Biochemist: The target is a bacterial GFA family protein: MKFEGGCHCGAVHFEVAAPSKWCAHCHCESCRRYHGAGYVTWAGFDVRGFRVTRGEDALRWYESSRDAERGFCGLCGSSMLFRSERSPGEMHIALGSLDGAIDRAPQAHVFFDTHVDWVAIDRELPIHRPND

The starting minibinder is: LPSRQDVEQLLAQLQERLREDPDADHDMKFMLMIDIAVAQDILNNDASDEELQHLYDTAMEVLQNAQGEYEAHQRAKQ

Co-folded model of the target and the binder:
């Protein structure tokens, strides 16, 4: 079973293999700024099932910290992917970049210390802060 | 194959690492919080054997990396 996604303009397309490993809402400031959003919903997948199926030459990577990169479309700017040496076997996918639902519902809010008040959240999910 | 008690112990270790190392980098804190969330979800719901094994394998690796970084941070304070 595979899940497919891509950028807004259609130049970049990718697939990932089920099962997903996790799904969570990240409220950190970096996610909010990179995506222009109150939070970003991510899912982690085994990197061995991740494949760019179109537009590898348009897919760009920005070094967001020493050991991490954010993948975006160089033509339309869609921010879609994240990878880090802290999770070397994983590719992280912004769920907004997927064409359909995945096999997992969001399980938690993380980095909630930088949550913005103007976005409503699912209050039934566990909330985690890095310094609590 | 990990038991429920194994997952409870793993959850406690993950929580302790997150609490005890304020100098952990952003991405390490992210992975600790993710593994905490997954462990809690498994304890509250039935999980497949594959989900249990995946959690245990990946979280143990995260814990080892986090412990190594913590120890390095303590040495640097000397």
């Amino acid at each position: 079973m595979k899940f497919e996604g891509g950028c807004h303009c259609g130049a970049v397309h990718f697939e990932v293999a089920a099962p997903s490993k996790w799904c969570a809402h990240c409220h950190c400031e970096s996610c909010r700024r990179y995506h222009g959003a109150g939070y970003v919903t991510w899912a982690g997948f085994d990197v061995r099932g991740f494949r760019v199926t179109r537009g590898e030459d348009a897919l760009r990577w920005y070094e967001s910290s020493r050991d991490a990169e954010r993948g975006f479309c160089g033509l339309c700017g869609s921010s879609m992917l994240f990878r880090s040496e802290r999770s070397p076997g994983e590719m992280h996918i912004a769920l907004g970049s997927l064409d359909g639902a995945i096999d997992r519902a969001p399980q938690a809010h993380v980095f909630f210390d930088t949550h913005v008040d103007w976005v409503a959240i699912d209050r039934e999910l566990p909330i985690h802060r890095p310094n609590d | 194959l990990p038991s429920r008690q194994d997952v409870e112990q793993l959850l406690a270790q993950l929580q302790e690492r997150l609490r005890e190392d304020p100098d952990a980098d952003h991405d390490m804190k992210f992975m600790l919080m993710i593994d905490i969330a997954v462990a809690q979800d498994i304890l509250n719901n039935d999980a497949s054997d594959e989900e249990l094994q995946h959690l245990y394998d990946t979280a143990m690796e995260v814990l080892q990396n986090a412990q190594g970084e913590y120890e390095a941070h303590q040495r640097a304070k000397q």

Structural biologist: Every structure and binding effect here is computed rather than measured.

Biochemist: If the binder takes Met28→Glu and Leu55→Gln, would binding suffer?

Structural biologist: No, predicted binding improves, making this the incumbent. In helix 2, Glu28 rests against target Arg86 as methionine did, now with a complementary charge. In helix 3, Gln55 grazes target Lys21, Arg104 and Gln107, which leucine did not consistently reach. Either mutation could be responsible.

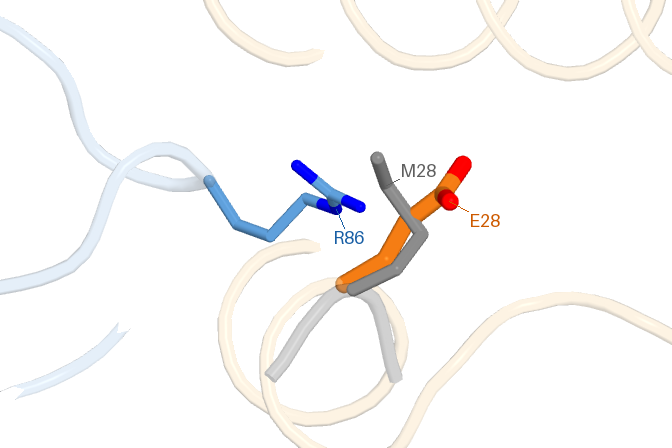
Met28→Glu beside target Arg86, with the old side chain gray, the new one orange and target residues blue. These views use one predicted model apiece and draw its polar contacts as dashes; only those that persist from model to model count as bonds in the text.

Biochemist: Summarise the binding consequence of Glu69→Arg.

Structural biologist: Greatly reduced binding is predicted. Both side chains only brush target Arg86 from helix 3, but arginine may repel it. Elsewhere, binder Glu51 loses its salt bridge to target Arg104.

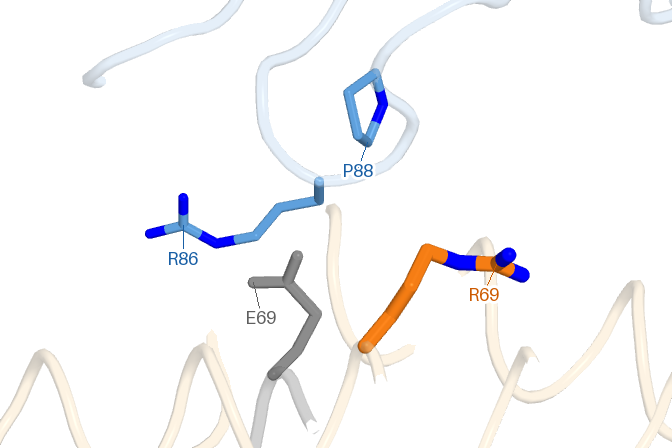
Glu69→Arg near target Arg86 and Pro88, with the old binder overlaid on the new pose.

Biochemist: By your best estimate, does Ile34→Met with Gln55→Asp strengthen, weaken or preserve binding?

Structural biologist: It weakens it, by this estimate. In helix 2, Met34 keeps isoleucine's contact with target Trp22 and adds Cys23 and Ala24. Asp55 forms a salt bridge with target Arg104 while binder Glu51 loses its own, so that pairing may merely change hands.

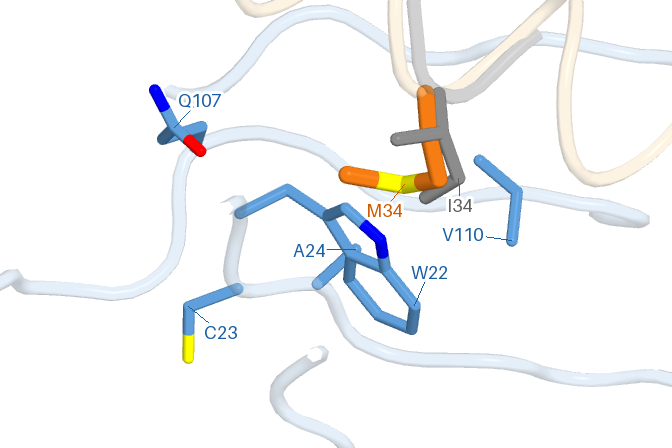
Ile34→Met among target Trp22, Cys23, Ala24, Gln107 and Val110.

Biochemist: Where does Gln55→Lys with Gln74→Glu land relative to the incumbent?

Structural biologist: Far below it in predicted binding. Lys55 replaces a neutral side chain with a positive one near target Arg104. Position 74, further along helix 3, makes no lasting contact either way, so repulsion at 55 seems the likelier cause.

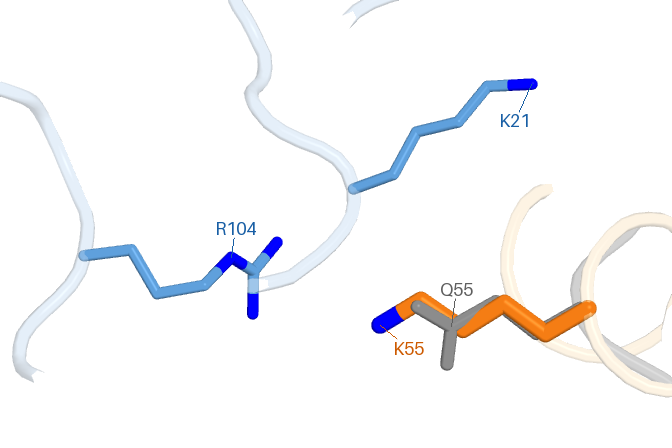
Gln55→Lys near target Lys21 and Arg104, with the old binder overlaid on the new pose.

Biochemist: If we make Thr58→Val, do we lose affinity?

Structural biologist: No, we gain predicted affinity, and this becomes the incumbent. Both residues lie against target Lys21 from helix 3. Valine swaps a hydroxyl for a methyl, which may better suit lysine's hydrocarbon stem.

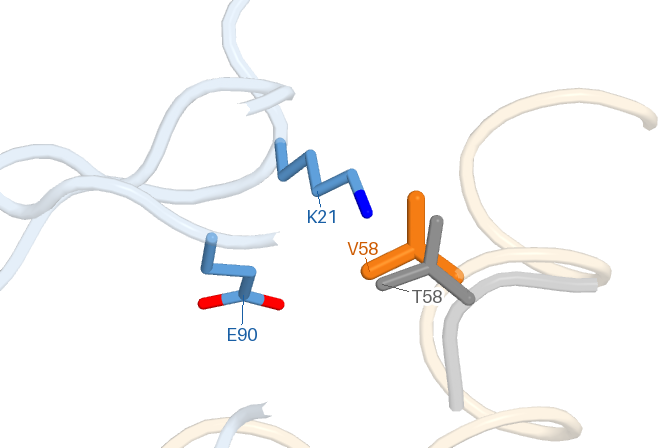
Thr58→Val near target Lys21 and Glu90.

Biochemist: Would binding suffer with Glu61→Leu?

Structural biologist: Yes, severely, in the prediction. Glu61, in helix 3, forms a salt bridge with target Lys21, whereas leucine finds no stable partner. Binder His54 also loses its hold on target Pro19 and Ser20, so the damage may extend beyond that bridge.

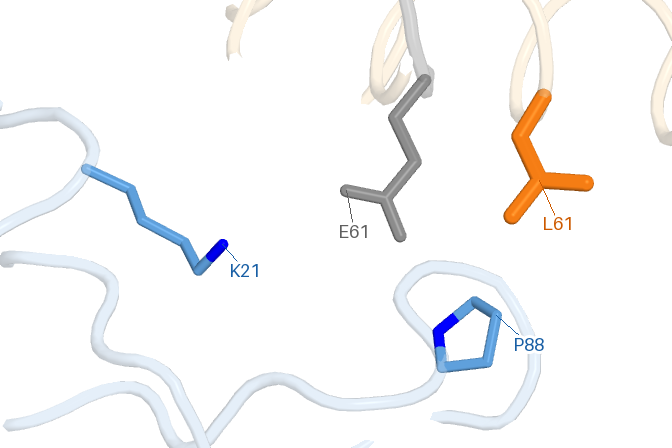
Glu61→Leu near target Lys21 and Pro88.

Biochemist: Sum up the effect of His54→Phe with Glu69→Arg.

Structural biologist: Enhanced predicted binding, and both are carried forward. In helix 3, Phe54 gives up histidine's hydrogen bond to the target's Ser20 backbone but covers Lys21 as well as Pro19. Binder Gln55 gains a hydrogen bond to the Lys21 backbone, although Glu61 loses its bridge. Arg69 sits against target Arg86 despite their matching charges. Since Arg69 alone hurt earlier, Phe54 plausibly drives the gain, though it is not tested alone.

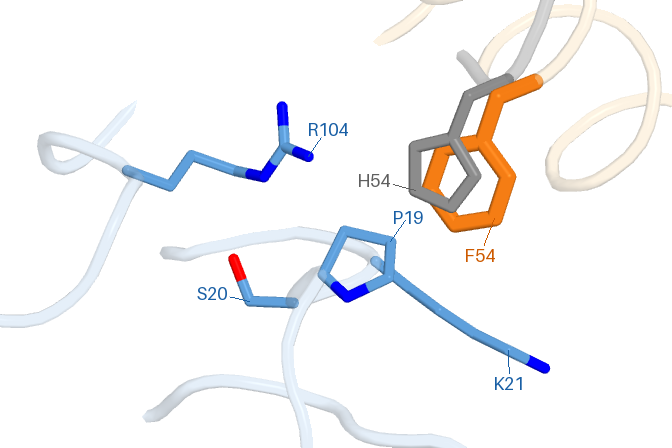
His54→Phe among target Pro19, Ser20, Lys21 and Arg104.

Biochemist: What is your estimate for Met31→Leu, Gln40→Ser and Phe54→His together?

Structural biologist: They greatly weaken binding, by this estimate. In helix 2, Leu31 keeps methionine's contact with target Ser87 and adds Arg86, while the shorter Ser40 loses glutamine's light touch on target Pro126 and His128. His54 retains target Pro19 but lets go of Lys21. That fits a preference for Phe54 without isolating it.

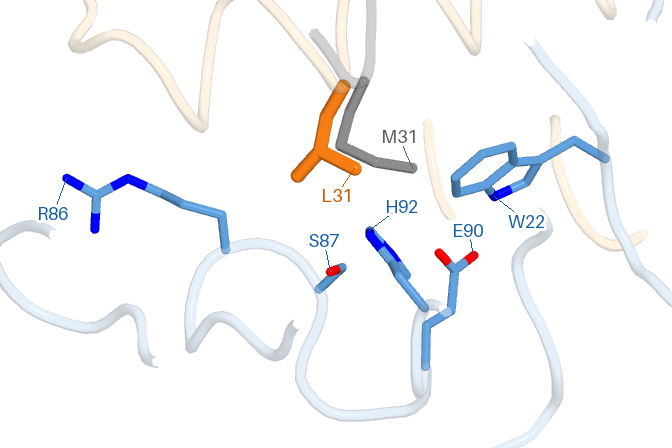
Met31→Leu among target Trp22, Arg86, Ser87, Glu90 and His92.

Biochemist: Where does a design with His26→Ile, Lys29→Asn and Phe30→Tyr land?

Structural biologist: Far below the incumbent, as modelled. All sit in helix 2. Ile26 keeps target Phe111 but loses Cys28, and Asn29 drops lysine's faint contacts with target Phe111, Pro130 and Asn131. Tyr30 hydrogen-bonds to target His92 but leaves Cys26 and Val110, which phenylalanine touches. Its hydroxyl may pull the ring off that hydrophobic patch, though the blame could be shared.

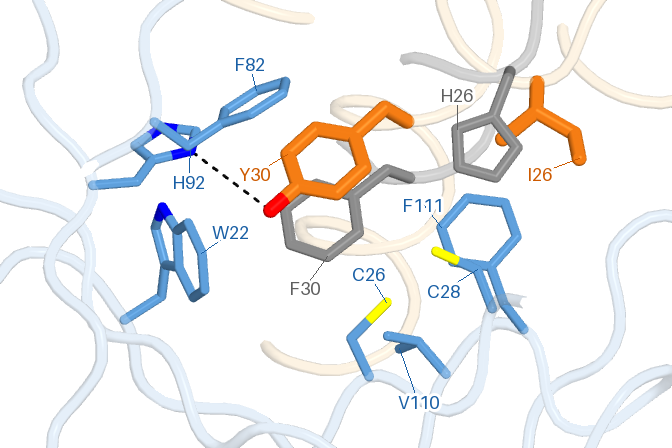
Phe30→Tyr and His26→Ile near target Trp22, Cys26, Cys28, His92, Val110 and Phe111.

Biochemist: Do we lose affinity with Ala24→Pro, His26→Glu and Asp35→Gly?

Structural biologist: No, predicted affinity rises, giving a new incumbent. Glu26 keeps target Phe111 and loses Cys28. Position 24, in the loop before helix 2, and position 35, within it, have no persistent target contact before or after. Binder Glu61 regains its bridge to target Lys21, and binder Asp27 switches its hydrogen bond from target Ser84 to Ser65. Proline might stiffen the loop, but the contacts offer no clear explanation.

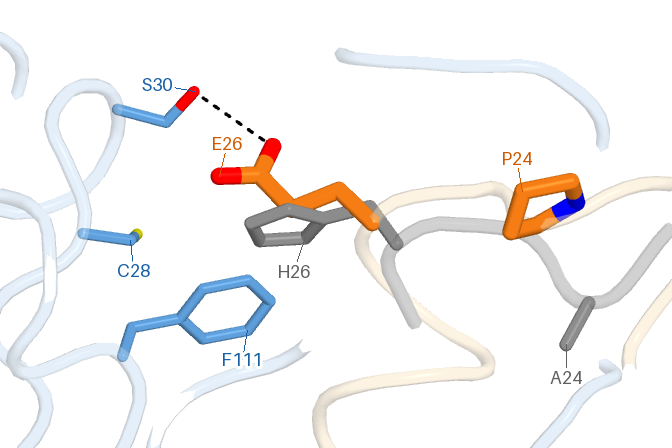
His26→Glu and Ala24→Pro, with target Cys28, Ser30 and Phe111.

Biochemist: With Phe30→Ile and Val58→Asp, would binding suffer?

Structural biologist: Yes, it is predicted to. Ile30 keeps target Cys26 and Phe111 and adds Cys28, but loses Trp22 and Val110, perhaps for want of a broad ring. Asp58 adds a salt bridge to target Lys21, yet sits near the similarly charged target Glu90. Binder Gln55 also loses its hydrogen bonds.

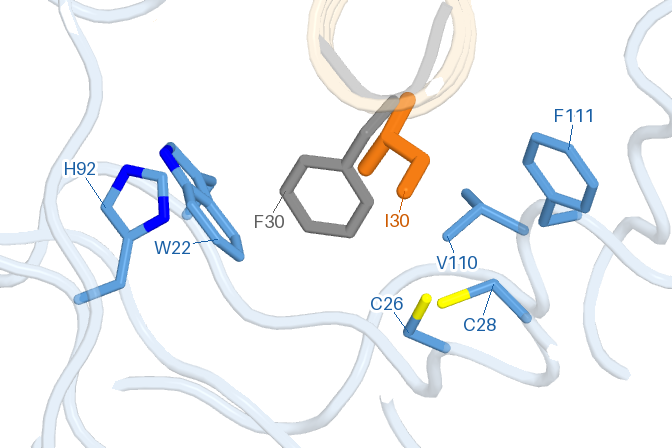
Phe30→Ile among target Trp22, Cys26, Cys28, His92, Val110 and Phe111.

Biochemist: Summarise what Glu26→Gln with Ile36→Val does.

Structural biologist: Predicted binding is essentially unaltered, so the incumbent stays. Gln26 meets target Phe111 as glutamate does, suggesting the charge is dispensable. In helix 2, Val36 skims target His128 just as isoleucine does.

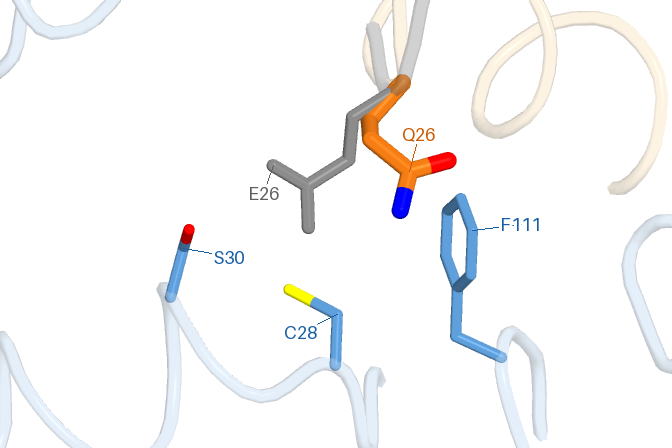
Glu26→Gln near target Cys28, Ser30 and Phe111.

Biochemist: Does Glu26→Tyr strengthen, weaken or preserve binding?

Structural biologist: It roughly preserves it, by this estimate, and is not kept. Tyrosine also leans on target Phe111, and its ring brings no new partner.

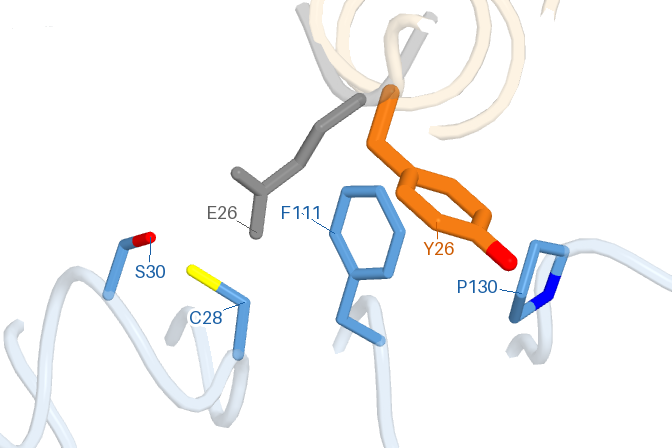
Glu26→Tyr near target Cys28, Ser30, Phe111 and Pro130.

Biochemist: How does Glu28→Met with Gln55→Leu compare with the incumbent?

Structural biologist: It falls far below in the prediction. Both mutations restore starting residues. Met28 still touches target Arg86, but without the opposite charge. Leu55 cannot make glutamine's hydrogen bonds to target Gln107 and the Lys21 backbone, the clearest visible loss.

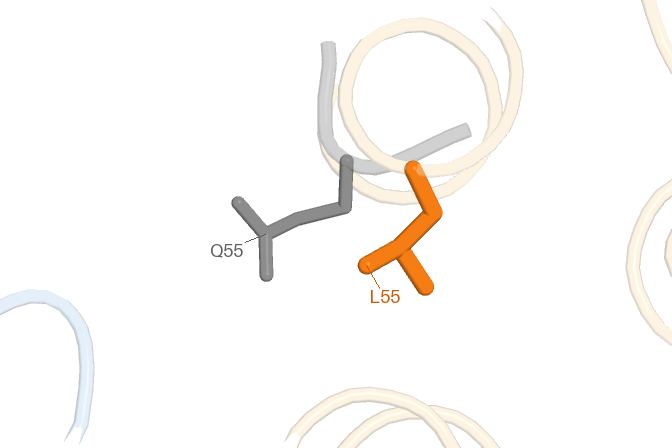
Gln55→Leu with the old binder overlaid on the new pose and no target residue close enough to draw.

Biochemist: If we make Glu26→Val, Phe30→Met and Ile34→Phe, do we lose affinity?

Structural biologist: Yes, computed affinity falls. Val26 keeps target Phe111. Met30 holds that residue too and reaches target Phe82, but gives up Trp22, Cys26 and Val110. Phe34 adds target Ala24 and Val110 to its Trp22 contact, yet a ring here apparently cannot replace the one at 30.

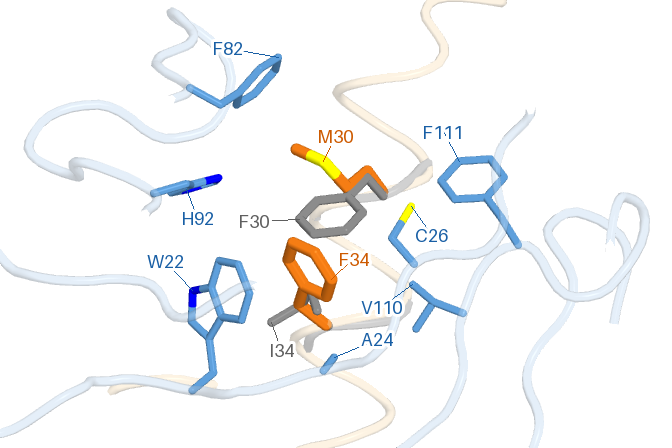
Phe30→Met and Ile34→Phe among target Trp22, Ala24, Cys26, Phe82, Val110 and Phe111.

Biochemist: Would binding suffer with Glu26→Thr, Lys29→Leu and Arg69→Tyr?

Structural biologist: No, predicted binding holds about steady, and the incumbent remains. Thr26 preserves the contact with target Phe111, and Leu29 those with Phe111 and Pro130. Tyr69 removes the positive charge beside target Arg86, hydrogen-bonds to it and to Asp67, and touches Glu85. These extra contacts bring no evident net gain.

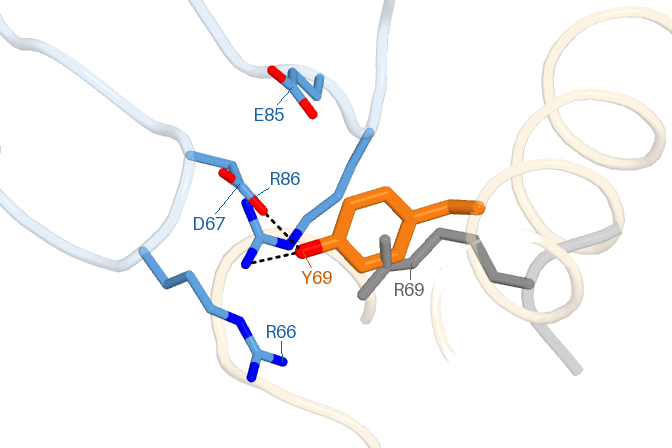
Arg69→Tyr among target Arg66, Asp67, Glu85 and Arg86.

Biochemist: Which design is best overall?

Structural biologist: The one combining Ala24→Pro, His26→Glu, Met28→Glu, Asp35→Gly, His54→Phe, Leu55→Gln, Thr58→Val and Glu69→Arg. It is predicted to bind far better than the start, with a confidently modelled interface.

Its sequence is: LPSRQDVEQLLAQLQERLREDPDPDEDEKFMLMIGIAVAQDILNNDASDEELQFQYDVAMEVLQNAQGRYEAHQRAKQ

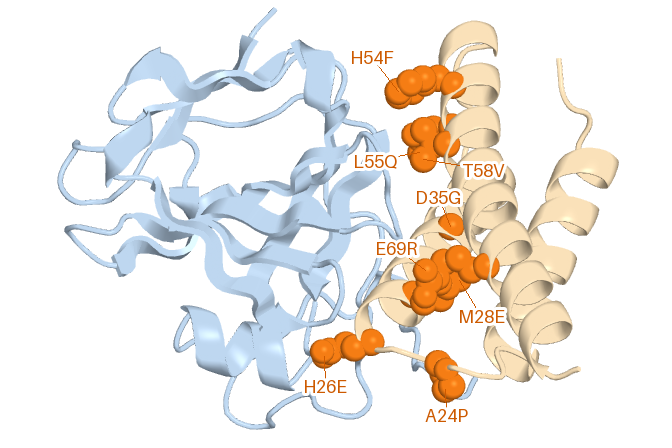
The final complex, with the target pale blue, the binder pale orange and side chains that differ from the start as orange spheres.

Biochemist: What does this target want from a binder?

Structural biologist: The predictions favor a hydrophobic face on helix 2, with binder Phe30 against target Trp22, Cys26, Val110 and Phe111, flanked by binder Met33 and Ile34. Every design replacing Phe30 fares worse, though each carries other mutations. Acidic binder residues at 25, 27 and 28 surround target Arg86, and binder Asp41 hydrogen-bonds to target Gln107.

On helix 3, they favor nonpolar Phe54 and Val58 against target Lys21, a neutral hydrogen-bonding Gln55, and glutamates at 51 and 61 for target Arg104 and Lys21. Binder position 26 tolerates varied side chains, while Arg69 depends on context and is no demonstrated asset.

The predictions argue against leucine at 61 and, less directly, against leucine or a charge at 55. They also discourage trading established hydrophobic contacts for a new hydrogen bond or salt bridge.